The target was the YXWGXW repeat-containing protein from Acidipila sp. EB88.

Target sequence, possibly a single domain: MRRATLLLLLGSMMPVLSAGAQYVHVQPPPPVVERPRPAPGRGYVWIPGYQRWDGNRFIWAPGKWAIAPRPRAVWMPGHWDRSPNGWRWVAGGWRG

Starting nanobody, numbered sequentially along the chain: EVQLVESGGGLVQAGGSLRLSCVASGINANLNYAAWYRQPPGNERDWVATIVEDDTRYADSVKGRFTVSRDNAKNTLYLQMNSLEPEDTATYYCWDLRRGIWGQGTLVTVSS

The two are predicted to dock like this:
Amino acid sequence: MRRATLLLLLGSMMPVLSAGAQYVHVQPPPPVVERPRPAPGRGYVWIPGYQRWDGNRFIWAPGKWAIAPRPRAVWMPGHWDRSPNGWRWVAGGWRG
Amino acid sequence: EVQLVESGGGLVQAGGSLRLSCVASGINANLNYAAWYRQPPGNERDWVATIVEDDTRYADSVKGRFTVSRDNAKNTLYLQMNSLEPEDTATYYCWDLRRGIWGQGTLVTVSS
Repeated sequence: MRRATLLLLLGSMMPVLSAGAQYVHVQPPPPVVERPRPAPGRGYVWIPGYQRWDGNRFIWAPGKWAIAPRPRAVWMPGHWDRSPNGWRWVAGGWRG
Repeated sequence: EVQLVESGGGLVQAGGSLRLSCVASGINANLNYAAWYRQPPGNERDWVATIVEDDTRYADSVKGRFTVSRDNAKNTLYLQMNSLEPEDTATYYCWDLRRGIWGQGTLVTVSS
């Protein structure tokens, strides 16, 4: 098996093993222009789509409406971060 | 319809500074959810920086050198670029995250 690893929230004495951050050596395309339909209701925040690497190519993962987990939460999108080693995905998350 | 227009690009020597502007116009225009991308010659657009309301995130290659800010009264997003290097040469684009629209870009050339 590959070095895929169960991530355990065991603080003090156990090693934290993670699925390794992977560098992609193909430049990601830019985000696709999306035209979100209106929000389904109050409390929804748009989560933009992103270019997802499937191991062989980039595939567009479409955006979606999601209920914010808190009244002031906003979504910080993920991004492909360019480095000398290639591109790595920096995951998005709720802020606020 | 909202439109984005970037400006402030030009030729600058390495080590120099430049401030880019992106003005949003149109009904209900705002830049509360916006990003800067750049397209080096012969490449695709690369992410530079994002602002979501008051939170910011930067590409590693520009952290500490570039700062994004917004003036809501002017519907303008700024990118302050310091300590410029030739690798920063690109066309810089403003991106509206909520409406999914690009500006037309402004060219920055950093000479050695």

All structures and binding effects described here were computed, and none was tested experimentally.

We began with p.Ala59Val, and this binder was predicted to be a far weaker hit than the starting design, our initial template. Ala59, in CDR2, had only grazed the target's Asp81, and with valine the model could not place the nanobody reliably. A branched side chain may have been too bulky here, though so faint a contact hardly explained the loss.

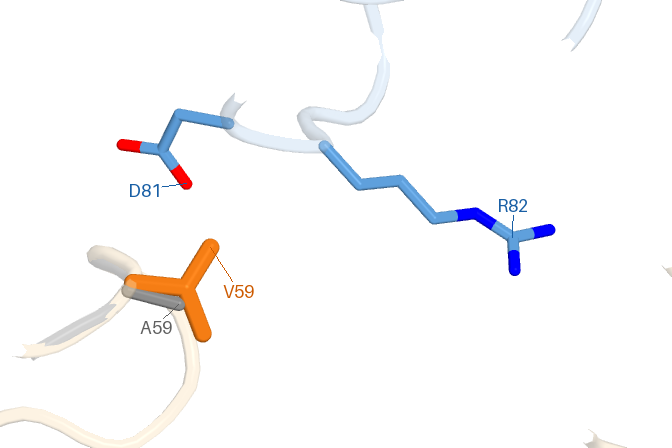
p.Ala59Val overlaid on the template's pose near target Asp81 and Arg82, with the old side chain gray, the new one orange and target residues blue. Here and below, any dashes link polar atoms that lie close in one sampled model; some don't hold up in repeat predictions, and the text doesn't count them.

For p.Glu53Leu + p.Asp54Gly + p.Arg57Asn, the model indicated severely impaired binding. In the template's CDR2, Glu53 lay against target Val74 and Asp54 had no stable partner. Arg57 rested on target Met76 and hydrogen-bonded to the backbone of Ala91. The variant had no dependable binding mode. Asparagine may have lacked arginine's reach, but the replacements could not be judged separately.

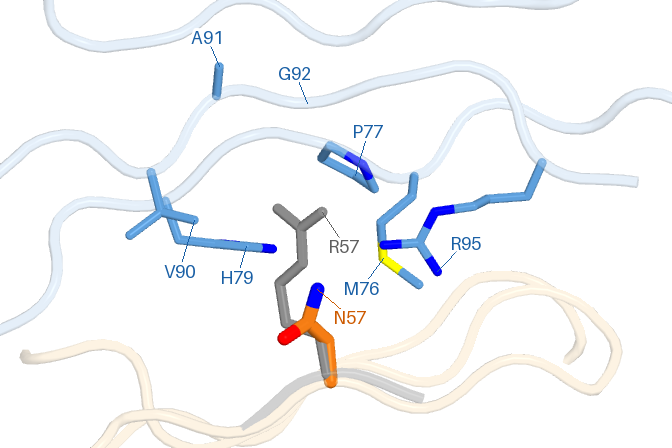
p.Arg57Asn overlaid on the template's pose, with target Met76, Ala91 and Arg95.

In the p.Glu53Met variant, predicted recognition of the target improved over the template. Methionine touched target Val74 just as glutamate had, so the likely difference was chemical: a flexible, nonpolar side chain suits a valine better than a charged one does. This variant became the template.

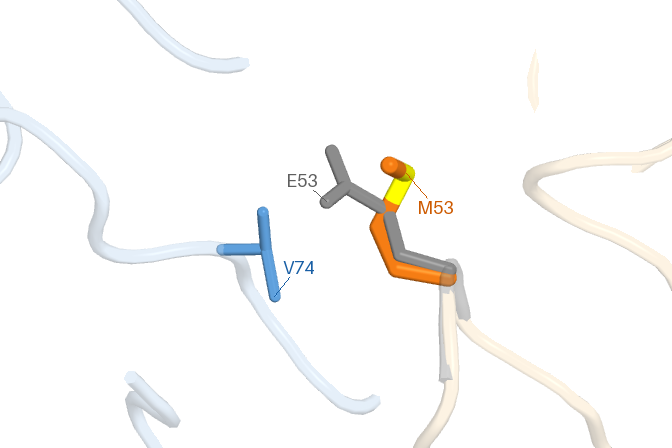
p.Glu53Met beside target Val74.

The binder with p.Thr50Gln + p.Val52Leu + p.Arg99Asn was modeled as a much weaker hit. In CDR2, Thr50 had met target Met76 and hydrogen-bonded to His79, while Val52 sat against Val74 and Met76. Arg99, in CDR3, had merely brushed target Glu34. No convincing complex emerged, perhaps because the longer CDR2 side chains crowded a close fit.

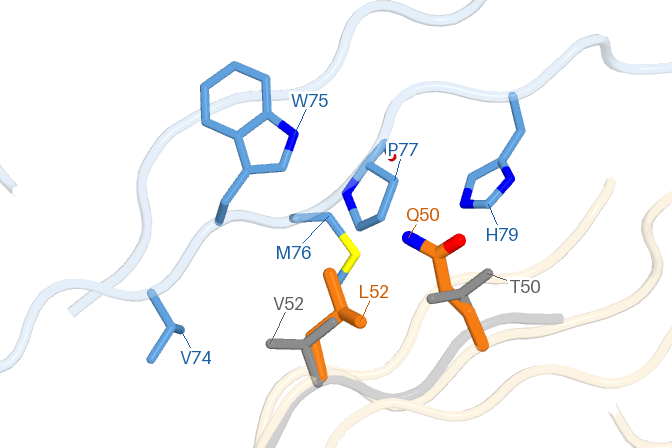
p.Val52Leu and p.Thr50Gln overlaid on the template's pose, along target Val74 to His79.

The model's answer for p.Arg57Ser was sharply impaired binding. The binder's arginine had lain across target Met76 and Val90 and reached the Ala91 backbone. With serine, the docking became uncertain. Since this replacement stood alone, it suggested that the long side chain was worth keeping, even near the like charge of target Arg95.

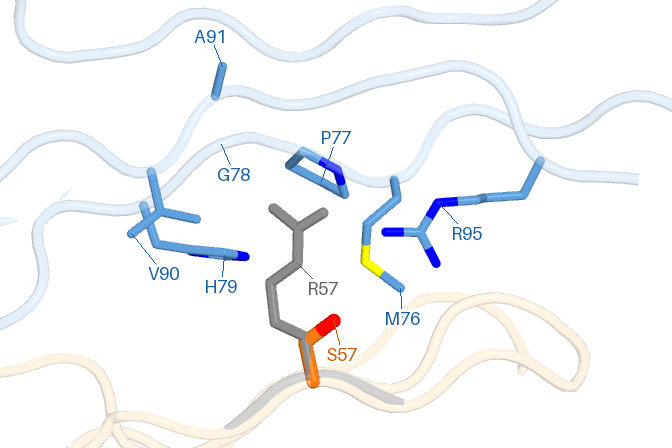
p.Arg57Ser overlaid on the template's pose, near target Met76, Val90, Ala91 and Arg95.

With p.Asp54Gly + p.Asp55Phe + p.Gly100Met, computed recognition was better than the template's. Binder position 54 stayed free of lasting contacts. Asp55 had touched only target Arg95, whereas Phe55 also covered Val74 and Gly96, as befits a broad ring that can lie against both aliphatic groups and arginine. In CDR3, Met100 settled against target Val33, Glu34 and Pro48, where glycine had made little contact. Either gain could have helped, and all three replacements entered the template.

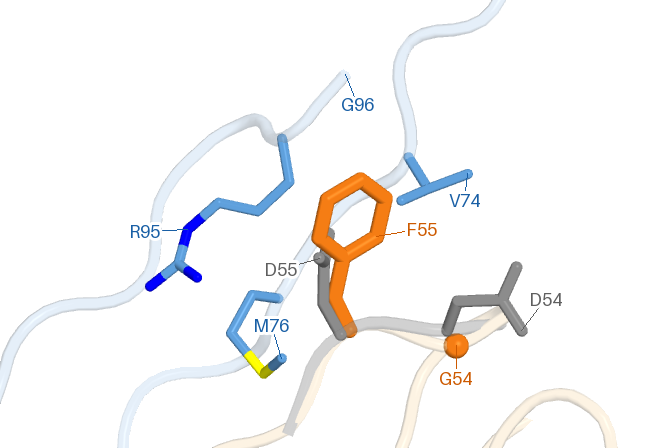
p.Asp55Phe and p.Asp54Gly, with target Val74, Met76, Arg95 and Gly96.

A binder carrying p.Phe55Pro was predicted to be a far weaker hit. Proline gave up target Val74 and Gly96 and scarcely reached Arg95. A new contact between the binder's Trp47 and target Asp81 did not compensate. The lost ring surface probably mattered, and proline may also have constrained the loop.

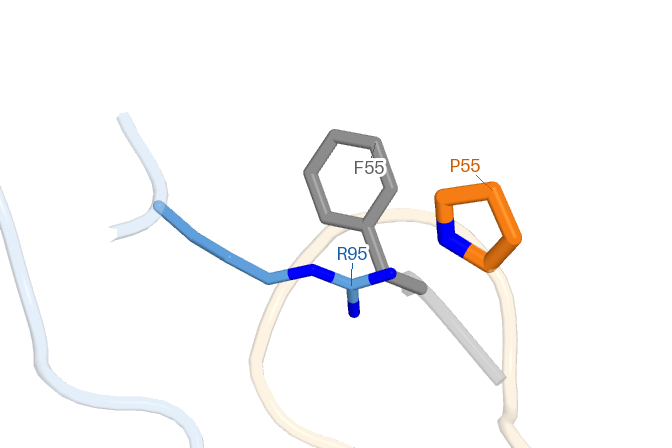
p.Phe55Pro near target Arg95, with the old binder overlaid on the new pose.

For p.Thr50Ser + p.Phe55Gln, modeled binding was heavily impaired. Ser50 retained a hydroxyl but lost its hold on target Met76 and His79, suggesting that threonine's methyl group helped seat it. Gln55 kept only target Arg95. Elsewhere, the binder's Arg57 lost its bond to Ala91 and Met100 left Val33, although its Glu44 gained Pro30.

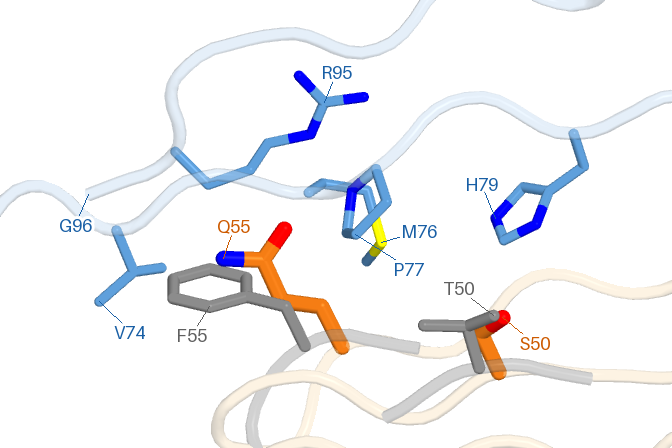
p.Phe55Gln and p.Thr50Ser, with target Val74, Met76, His79, Arg95 and Gly96.

In the p.Phe55Glu + p.Arg57Glu variant, predicted recognition was poorer than in the template. Glu57 stayed on target Met76 and turned the like-charge pairing with Arg95 into a salt bridge, but gave up the Ala91 hydrogen bond. Glu55 touched only Arg95, and the binder's Asp60 lost a salt bridge to target Arg88. Matching the charge apparently did not repay these losses.

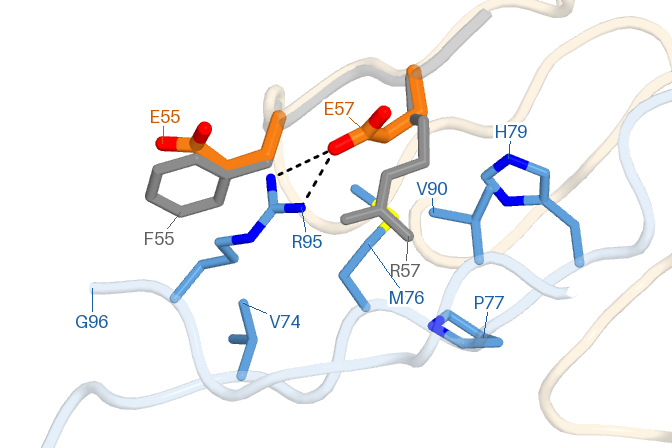
p.Arg57Glu and p.Phe55Glu, with target Val74, Met76, Arg95 and Gly96.

The p.Asn28Ile binder was modeled as a hit comparable to the template. Neither side chain at this CDR1 position engaged the target consistently, so the added hydrophobic surface presumably had nothing to bury against. Asn28 stayed.

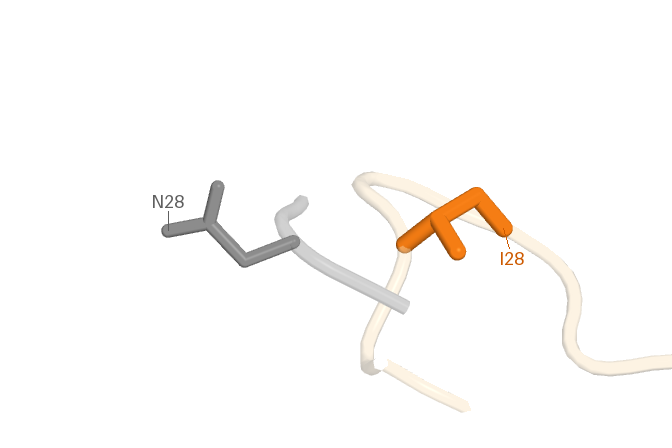
p.Asn28Ile, with the old binder overlaid on the new pose and no target residue close enough to draw.

For p.Leu97Phe + p.Met100Gly, the model indicated improved binding. In CDR3, Leu97 had touched target Pro77, and Phe97 reached Pro48 as well; aromatic faces often stack well on proline rings. Restoring Gly100 removed methionine's contacts but brought a backbone hydrogen bond to target Arg35. The binder's Val52 also gained target Trp75 and its Arg98 gained Trp46, while Met53 left Val74. The credit belonged to the pair, and both were carried forward.

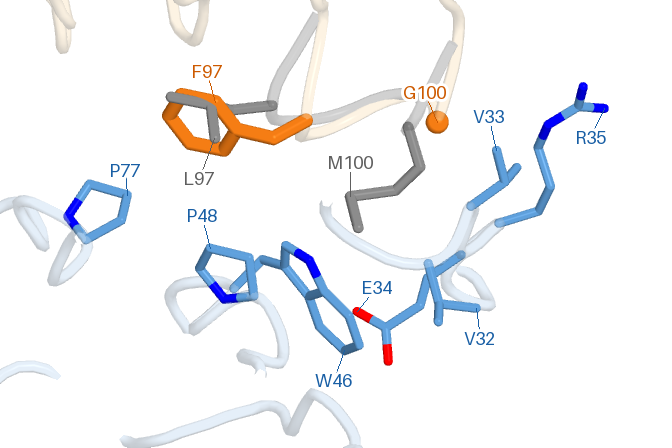
p.Met100Gly and p.Leu97Phe, with target Val33, Glu34, Arg35, Pro48 and Pro77.

With p.Val52Asp + p.Trp95Ile, computed recognition was far poorer. The binder's Val52 had nestled against target Val74, Trp75 and Met76, and its CDR3 Trp95 had covered Pro31 and Val33. The model found no trustworthy arrangement for the variant. Putting a charge on a nonpolar patch and removing a large ring were both plausible causes.

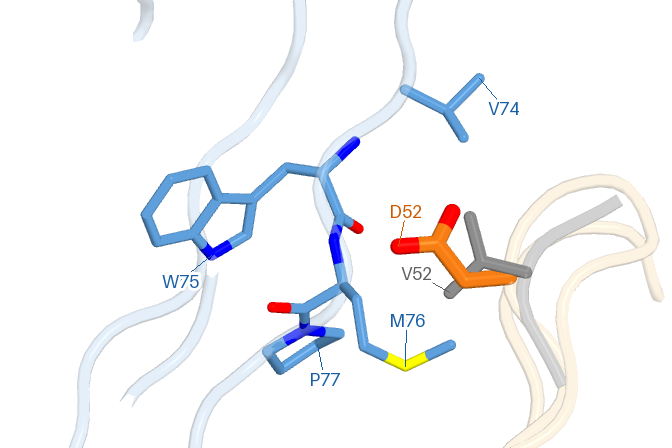
p.Val52Asp overlaid on the template's pose, against target Val74 to Pro77.

The binder with p.Phe97Leu + p.Arg98Tyr was a weaker predicted hit than the template. Leu97 kept target Pro77 but not Pro48. Arg98 had lain against target Trp46 and Trp65, whose rings suit a flat, positive group, and tyrosine retained only Trp46. The binder's Val52 also lost Trp75. Each replacement thus narrowed the interface, and either could have been responsible.

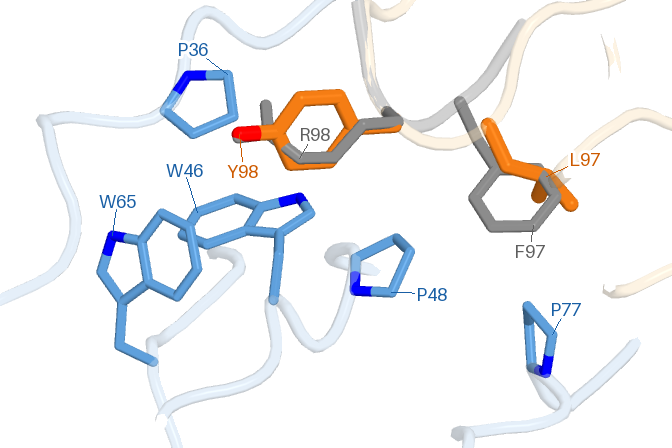
p.Arg98Tyr and p.Phe97Leu, with target Trp46, Pro48, Trp65 and Pro77.

Modeling of p.Phe55Ile + p.Phe97Thr + p.Arg99Asp gave impaired binding. Ile55 kept target Arg95 but traded Val74 and Gly96 for Met76, and Thr97 kept Pro48 without Pro77. Asp99 lost the backbone hydrogen bond that Arg99 had made to target Arg35 and only skimmed Glu34. The binder's Met53 regained Val74, but Val52 lost Trp75 and Arg98 lost Trp46. Smaller side chains seemed unable to span what the rings had covered, though their share of the loss was not isolated.

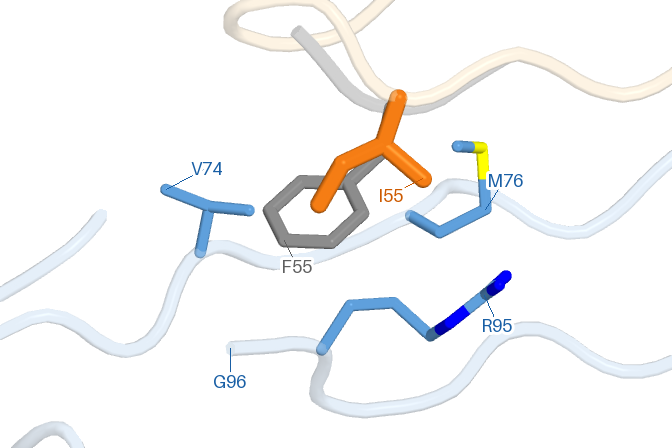
p.Phe55Ile, with target Val74, Met76, Arg95 and Gly96.

In the p.Thr50Val + p.Ala59Gly + p.Trp95Ile variant, predicted recognition fell far below the template's. None of the new residues kept a lasting contact. Valine resembles threonine in shape, but has no hydroxyl to offer target His79. Gly59 lost the faint touch on Asp81, and Ile95 left Pro31 and Val33. The binder's Trp102 picked up Val33, yet its Asp46 lost hydrogen bonds to Gln27 and Trp87, and Val52 again lost Trp75, so the disturbance spread beyond the replaced positions.

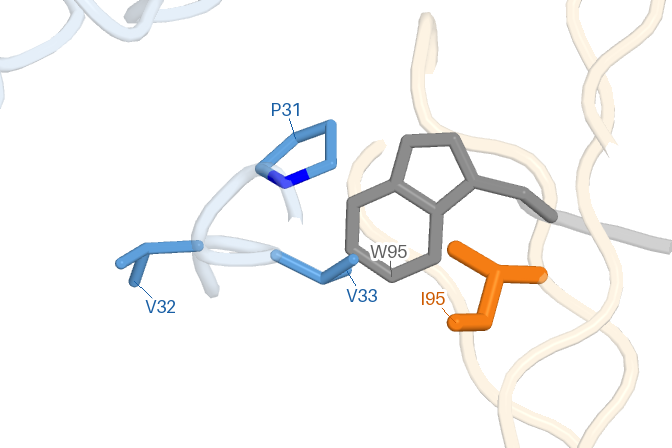
p.Trp95Ile, with target Pro31, Val32 and Val33.

The binder with p.Val52Phe + p.Trp95Tyr + p.Phe97Ile was computed to be a much weaker hit. These binder positions had held the target's Val74 to Met76 stretch, Pro31 with Val33, and Pro48 with Pro77, respectively. Afterward, no binding mode was credible. Phe52 may have been too large and the other replacements too small, so hydrophobic character alone was apparently not enough.

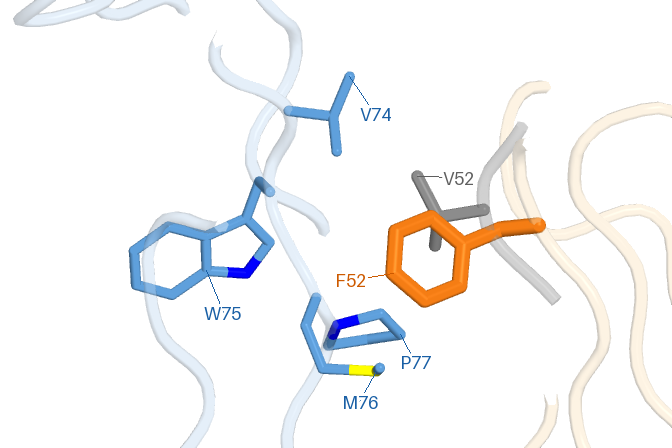
p.Val52Phe against target Val74, Trp75, Met76 and Pro77.

The best design overall was therefore p.Glu53Met + p.Asp54Gly + p.Asp55Phe + p.Leu97Phe, with a confidently modeled interface and far better predicted binding than the start.

Its sequence was: EVQLVESGGGLVQAGGSLRLSCVASGINANLNYAAWYRQPPGNERDWVATIVMGFTRYADSVKGRFTVSRDNAKNTLYLQMNSLEPEDTATYYCWDFRRGIWGQGTLVTVSS

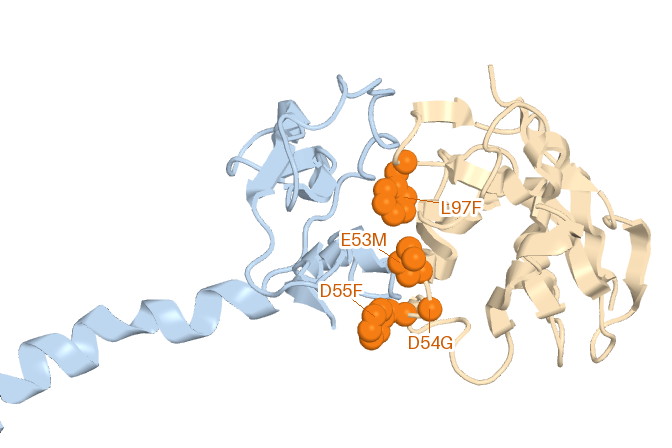
The final complex, with the target pale blue, the binder pale orange and side chains that differ from the start as orange spheres.

So what did this target want? In the binder's CDR2, the predictions favored a compact, branched Thr50 with a hydroxyl for target His79, a small nonpolar Val52 against Val74 to Met76, an aromatic Phe55 across Val74, Arg95 and Gly96, and a long Arg57 over Met76. Methionine was preferred to glutamate at position 53, although its contact did not persist.

In CDR3, they favored Trp95 on target Pro31 and Val33, Phe97 on Pro48 and Pro77, and Arg98 against Trp46 and Trp65, with the backbone of Arg99 and Gly100 bonding to Arg35. Support for these choices, and for Thr50 and Val52, came from combined replacements. The framework contributed too, though its contacts were never varied: Tyr37 and Trp102 met target Pro31, Glu44 and Asp46 bonded to Gln27, Trp47 held His79, and Asp46 and Asp60 paired with Arg82 and Arg88, respectively.

The predictions argued against shrinking the binder's aromatic residues, shortening Arg57, enlarging Ala59, putting bulk or charge at position 52, and trading close nonpolar contact for a salt bridge.